Reading a Binder for a GNAT Acetyltransferase, One Swap at a Time

The target is a GNAT family acetyltransferase from Ligilactobacillus pobuzihii. The binder is a 77-residue helical miniprotein. Every pose here is modelled and every change in binding is calculated; nothing has been measured at a bench.

Target sequence: MLKIKPVTLNQLAQLQEISRQTFLDTFGSDNTSTNMQAYLNEAYSAKKLTNELKDPNSFFFFACFDKTILGYLKLNVNNAQTEKMPQNALEIERIYVKKEYKHQRIGTKLFQKALDLAKSQQKNTLWLGVWENNPVALKFYSKLGFEQIGDHIFQLGDDPQRDLIMQKRLGSNKIN

Starting binder: MLTEEEKEKFEKYRKIIRYIERWGSQFYFLDSKEGSAAAEQFKKLFEDEEFRDLVARLKEKFGPEEYRELLQKLLGG

The binder's first helix does much of the work. Its W23 lies among the target's V130, W131, F154, Q161 and D163, while E21 and R22 pair with target charges. The loop after it, F27 to L30, runs past the target's I95, V97 and F140. Helix 2 sets F42 among the target's F23, F27, M36 and Y39, and the end of helix 4 rests near the target's E42. Each candidate below changes the working design, which is the best one so far.

1. If you try G24N+E34R+L45Y in the binder, what happens to predicted binding? In helix 1, G24 makes a backbone hydrogen bond to the target's T26. In helix 2, E34 packs against P135 and L45 against L156. A large decline is predicted, and the working design stays as it is. The model finds no dependable placement for this candidate, so there are no new contacts to read, and nothing shows which swap does the harm.

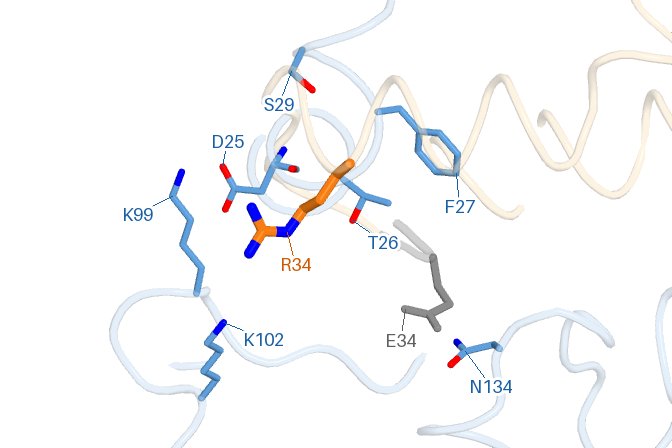
E34R laid onto the earlier design's pose, with the old side chain gray, the new one orange, and target residues including K99, K102 and N134 blue. Here and below, any dashes link polar atoms that lie close in one sampled model; the discussion ignores those that don't recur across predictions.

2. Is A37S predicted to bind the target more tightly than the working design does? A37, in helix 2, packs on the target's W131. No: the prediction is roughly equal binding, and the swap is not kept. S37 still packs on W131, although W23 loses its contact with V130 and Q26 its packing on Y141. One small side chain replaces another, which probably explains the small effect.

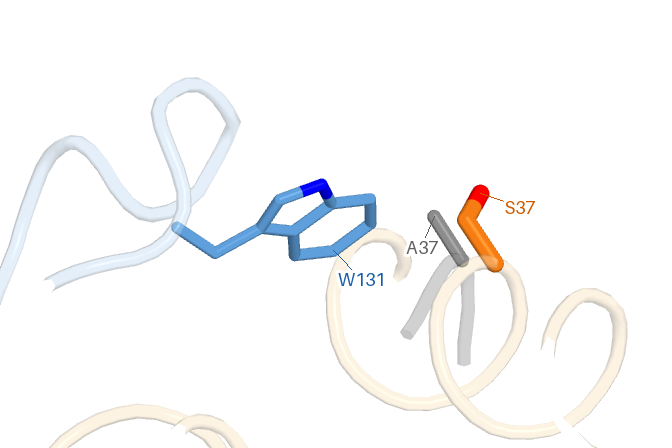
A37S beside the target's W131.

3. Can you tell whether I17W+L71V+L75K damages the modelled interface? I17, in helix 1, only grazes the target's Y39. In helix 4, L71 packs on E42, and L75 on Y39 and E42. Yes, binding is expected to suffer badly, and the working design stands. No reliable pose emerges. Putting a charged lysine where L75 meets the ring of Y39 may cost something, but the three swaps cannot be separated.

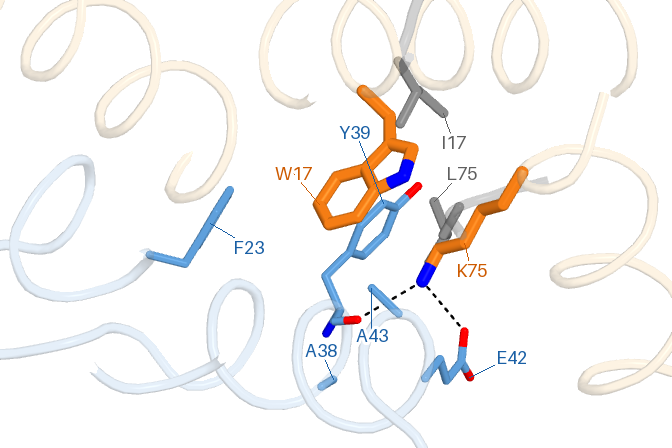
I17W and L75K near the target's F23, Y39 and E42.

4. You need a binder predicted to be at least as good as the working design. Does W23Y+Q26H+L75P clear that bar? W23 packs on the target's V130, W131, F154, Q161 and D163, and hydrogen-bonds to D163. Q26 hydrogen-bonds to and packs on Y141, and L75 packs on Y39 and E42. No, it is predicted to fall far short, and it is dropped. The model cannot settle on a pose. Tyrosine is smaller than tryptophan and may fill W23's site less well, though the other two swaps could share the blame.

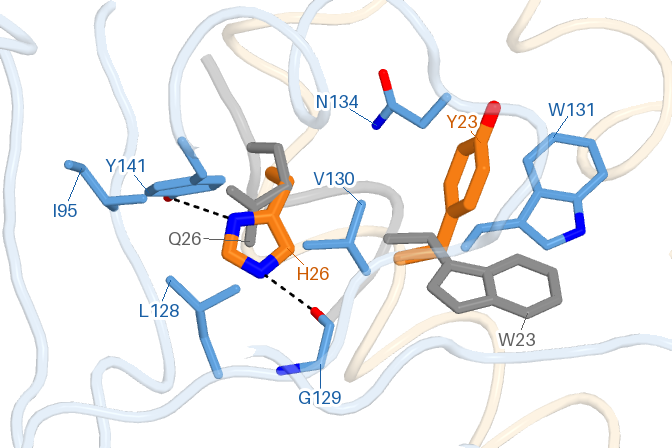
W23Y and Q26H among target residues including V130, W131 and Y141.

5. What predicted outcome would you anticipate from R18A+Y28F+F29Y? R18's side chain hydrogen-bonds to the backbone of the target's T82 and packs on it. In the loop, Y28 packs on V136 and F140, and F29 on W131 and N134. The forecast is a steep decline, so nothing is carried forward. The pose is again unreliable. Alanine cannot replace R18's hydrogen bond, but the known contacts do not account for so large a drop.

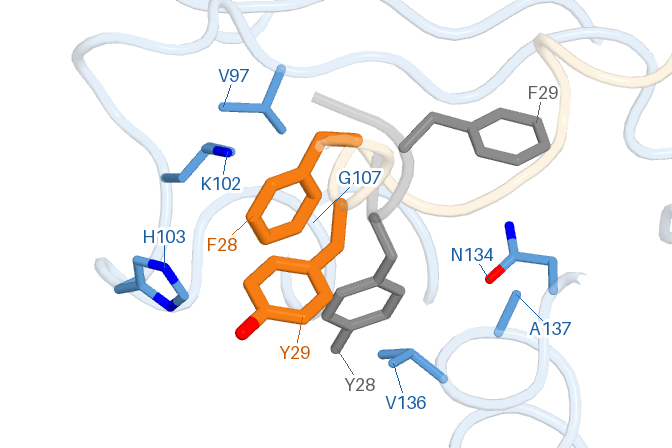
Y28F and F29Y near target residues including V97, N134 and V136.

6. Is Y19W+G24M+L75Y predicted to bind more tightly than the working design? Y19 hydrogen-bonds to the target's H152 and packs on H152, F154 and D163. G24 offers its backbone bond to T26, and L75 packs on Y39 and E42. Yes, tighter binding is predicted, and all three swaps carry forward. W19 keeps Y19's packing but not its hydrogen bond, M24 packs on T22 and F23, and Y75 adds A38 to its contacts. The extra nonpolar surface probably helps, but the credit is shared.

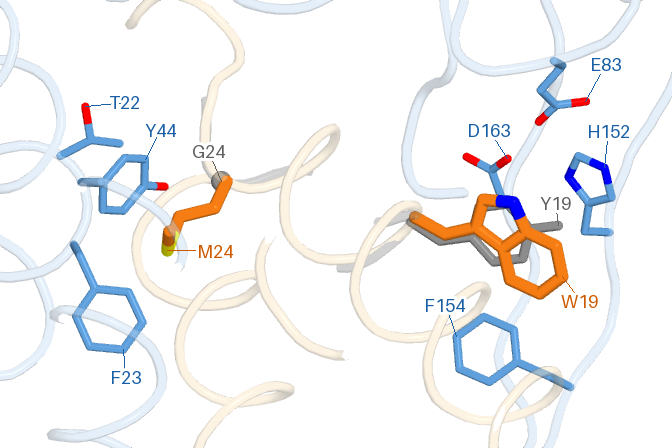
Y19W and G24M near target residues including T22, F23, H152 and F154.

7. Would G35Q damage the modelled interface? G35, in helix 2, lightly touches the target's T26. No, binding is expected to hold about level, and the swap is not adopted. Q35 packs on T26 more firmly. A single added contact is probably too little to matter.

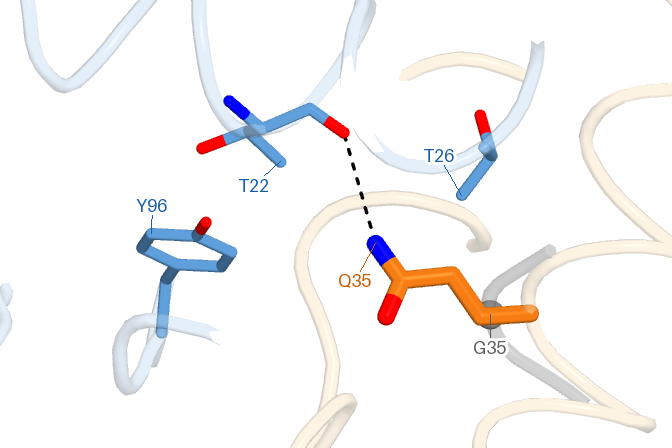
G35Q near the target's T22, T26 and Y96.

8. Is L30F+R52F+V55I predicted to be at least as good as the working design? L30, in the loop, grazes the target's V136, while R52 and V55, in helix 3, graze N35. Yes, it is predicted to match it, though not to replace it. F30 and I55 have no lasting contact with the target, and F52 still only brushes N35. Residues this loosely engaged probably have little to lose.

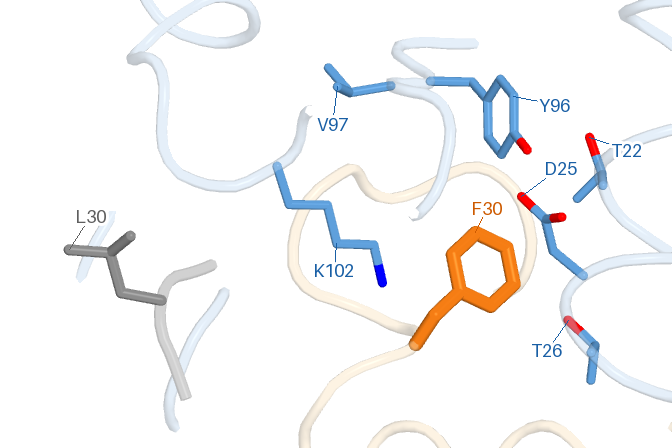
L30F, with the old binder laid onto the new pose, near target residues including Y96, V97 and K102.

9. If you try W23H+A38L+K44Y+R68Y, which way does predicted binding go? W23 packs on the target's V130, W131, F154 and D163 and hydrogen-bonds to D163. A38 packs on W131, K44 forms a salt bridge with D159, and R68 forms one with E42. Binding is predicted to drop sharply, and the working design is unchanged. H23 keeps its bond to D163 and gains one to the backbone of W131, but loses F154. L38 stays on W131, Y44 packs on L156, and Y68 finds no steady partner. Losing two salt bridges to target acids may contribute, as may the smaller ring at 23.

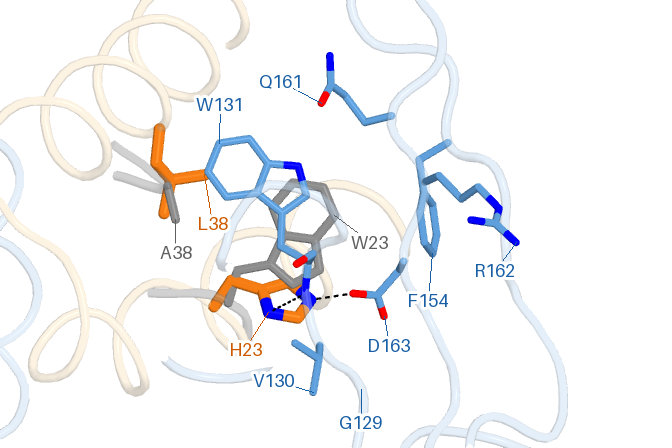
W23H and A38L among target residues including V130, W131, F154 and D163.

10. Is Y28W+F29L+L30M+E34T expected to bind more tightly than the working design? Y28 now only skims the target's V97 and K102. F29 packs on F140, L30 grazes V136, and E34 packs on N134 and P135. Yes, tighter binding is predicted, and all four swaps are kept. W28 packs on I95, Y96, V97, G107 and F140, and its side chain hydrogen-bonds to the backbone of I95. L29 packs on V136, A137 and F140, M30's backbone bonds to K102, and T34 packs on W131 and N134. The broad ring of W28 is a likely contributor, but no single swap is isolated.

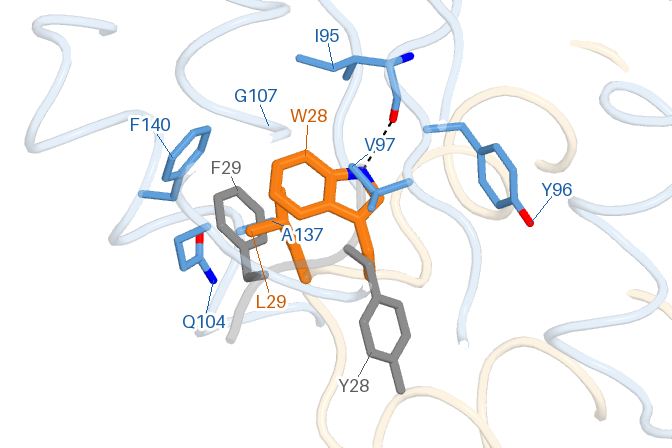
Y28W and F29L near target residues including I95, V97, A137 and F140.

11. Does G35A+A37S+F42D harm the modelled interface? G35 lightly touches the target's T26, A37 packs on W131, and F42 sits against F23, F27, M36 and Y39. Yes, binding is expected to suffer severely, and the swaps are discarded. No trustworthy pose is found. F42D puts a negative charge into a largely nonpolar patch, which makes it the likeliest culprit, especially as A37S alone changed little in the starting design.

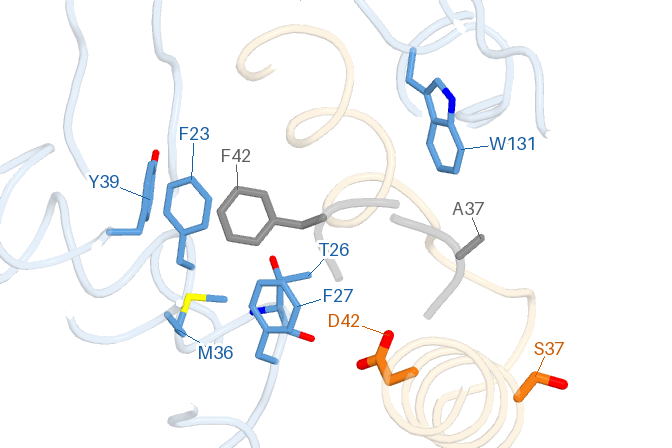
F42D and A37S laid onto the earlier design's pose, near target residues including F23, F27, Y39 and W131.

12. Is S25M predicted to meet the standard of the working design? S25, in helix 1, packs on the target's R94. Yes, and it is predicted to surpass it, so M25 carries forward. M25 packs on T22, Y44, Y72 and R94. This swap stands alone, so the predicted gain belongs to it. The longer, nonpolar side chain probably covers more of the target than serine could.

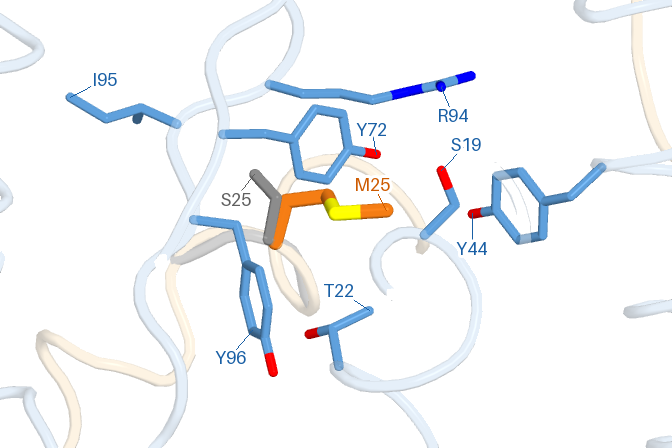
S25M near target residues including T22, Y44, Y72 and R94.

13. What do you expect the prediction to be for E21L+M30R+Y75M? E21 hydrogen-bonds to and packs on the target's Y44, and forms a salt bridge with R94 despite having the like-charged E93 nearby. M30's backbone bonds to K102, and Y75 packs on A38, Y39 and E42. A large decline is predicted, and the working design holds. L21 packs on F23 instead, R30 on H103, and M75 on Y39 and A43. Leucine cannot pair with R94, a plausible part of the loss, though the swaps are tested together.

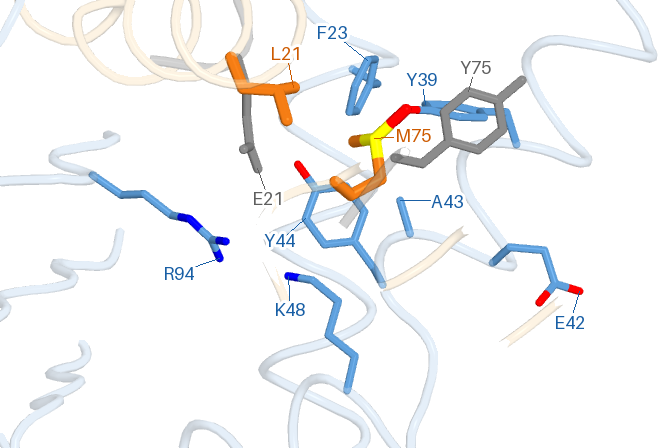
E21L and Y75M near target residues including F23, Y39, Y44 and R94.

14. Is R18H+W19K+L29M+A39M predicted to be a tighter binder than the working design? R18 packs on the target's T82, and W19 on H152, F154 and D163. L29 packs on V136, A137, F140 and Y141, and A39 on T26 and F27. No, it is predicted to bind about as well, and the working design remains. H18 adds a hydrogen bond to E93, and K19 a salt bridge with E83 while keeping W19's packing. M29 keeps only A137 and F140, and M39 holds A39's contacts. The new polar links may offset the lost packing.

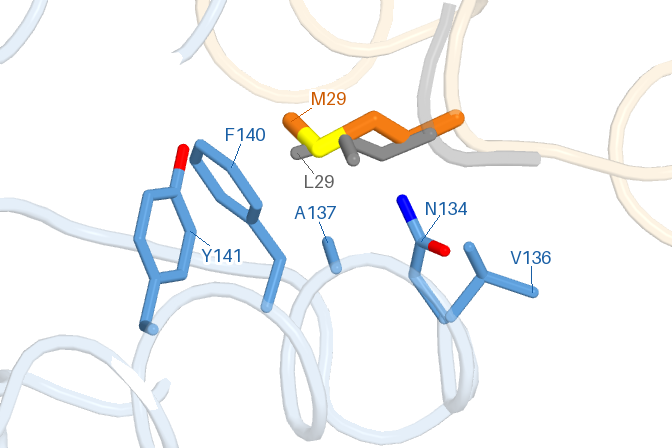
L29M near target residues including V136, A137, F140 and Y141.

15. Would M24N weaken the modelled interface? M24 packs on the target's F23, T26 and F27, and its backbone bonds to T22. Yes, binding is expected to suffer plainly, and M24 stays. N24 touches the same three residues, but its backbone bonds to T26 instead, and Q26 loses its hydrogen bond to Y141. Asparagine is shorter and more polar, so it probably suits the two phenylalanines less well.

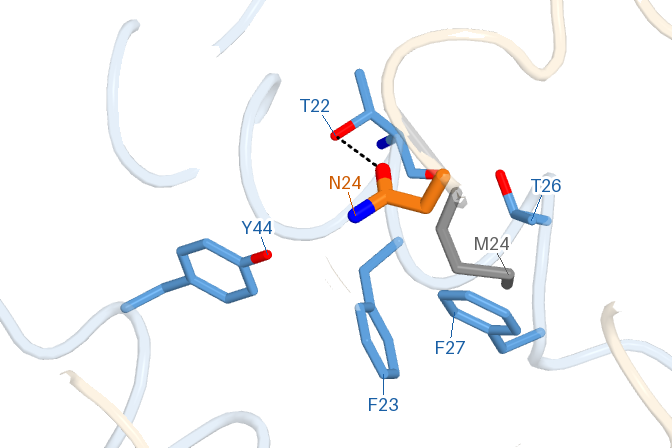
M24N near target residues including T22, F23, T26 and F27.

16. Is M30R predicted to keep up with the working design? M30, in the loop, bonds through its backbone to the target's K102. No, it is predicted to fall plainly short, and M30 stays. R30 loses that bond and packs on H103. A positive arginine near the positive K102 is probably unfavorable.

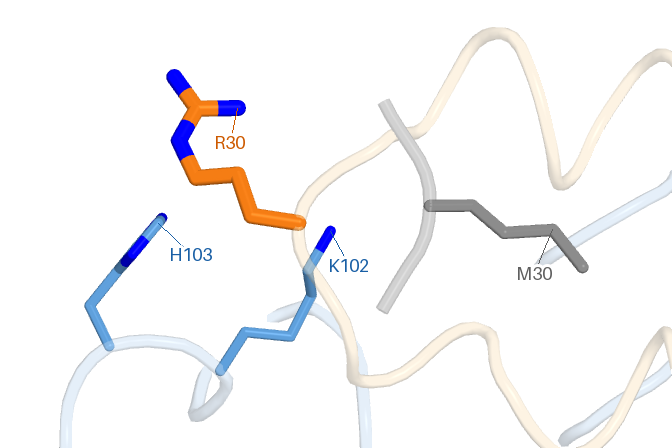
M30R, with the old binder laid onto the new pose, near the target's K102 and H103.

17. What would Y13D+I17V+E21L+Q26L do to predicted binding? Y13 has no steady contact with the target, and I17 packs on Y39. E21 bonds to Y44 and pairs with R94. Q26's side chain hydrogen-bonds to Y141 and to the backbone of G129. The prediction is a large decline, and the swaps are rejected. No firm pose appears. Leucine at 21 and 26 cannot make those polar links, a likely cost, though the four swaps are not separated.

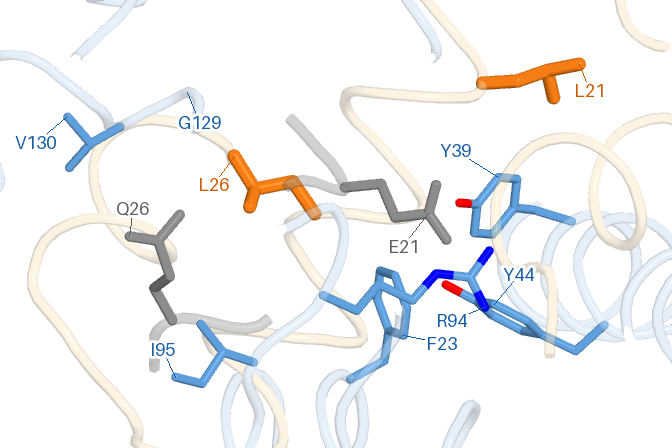
E21L and Q26L laid onto the earlier design's pose, near target residues including Y44, R94 and G129.

The best design overall is therefore the one completed by S25M. It differs from the start by Y19W, G24M, S25M, Y28W, F29L, L30M, E34T and L75Y, and is predicted to bind far better.

Final binder: MLTEEEKEKFEKYRKIIRWIERWMMQFWLMDSKTGSAAAEQFKKLFEDEEFRDLVARLKEKFGPEEYRELLQKLYGG

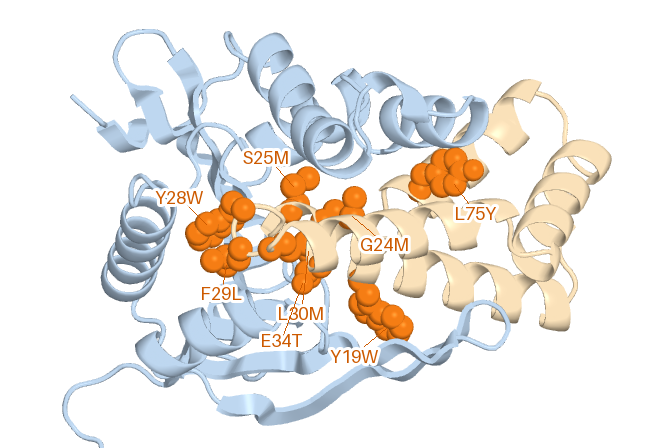
The whole final complex, with the target pale blue, the binder pale orange, and the side chains that differ from the start shown as orange spheres.

What does this target want from a binder? The predictions favor a first helix that mixes nonpolar reach with well-placed polar groups. The clearest lessons come from swaps tested alone: methionine at 25 outdoes serine, methionine at 24 outdoes asparagine, and arginine at 30 is a poor choice beside K102.

Other lessons carry more doubt because swaps came together. A large aromatic at 23 looks valuable, since both smaller rings tried there belong to failing groups. Tryptophan at 28 arrives with a predicted gain and covers the strand around I95 to V97. Glutamate at 21 appears worth keeping for Y44 and R94, and glutamine at 26 for Y141 and G129. Position 42 seems to need a nonpolar ring, not a charge. At 75, tyrosine belongs to a successful group, while lysine, proline and methionine all appear in failing ones.

Some places are forgiving. Serine is tolerated at 37 and glutamine at 35, and position 19 accepts tryptophan or, within a neutral group, lysine. What the predictions warn against is burying charge in the nonpolar patch around F23 and Y39, or giving up polar partners for the target's charged residues without replacing them.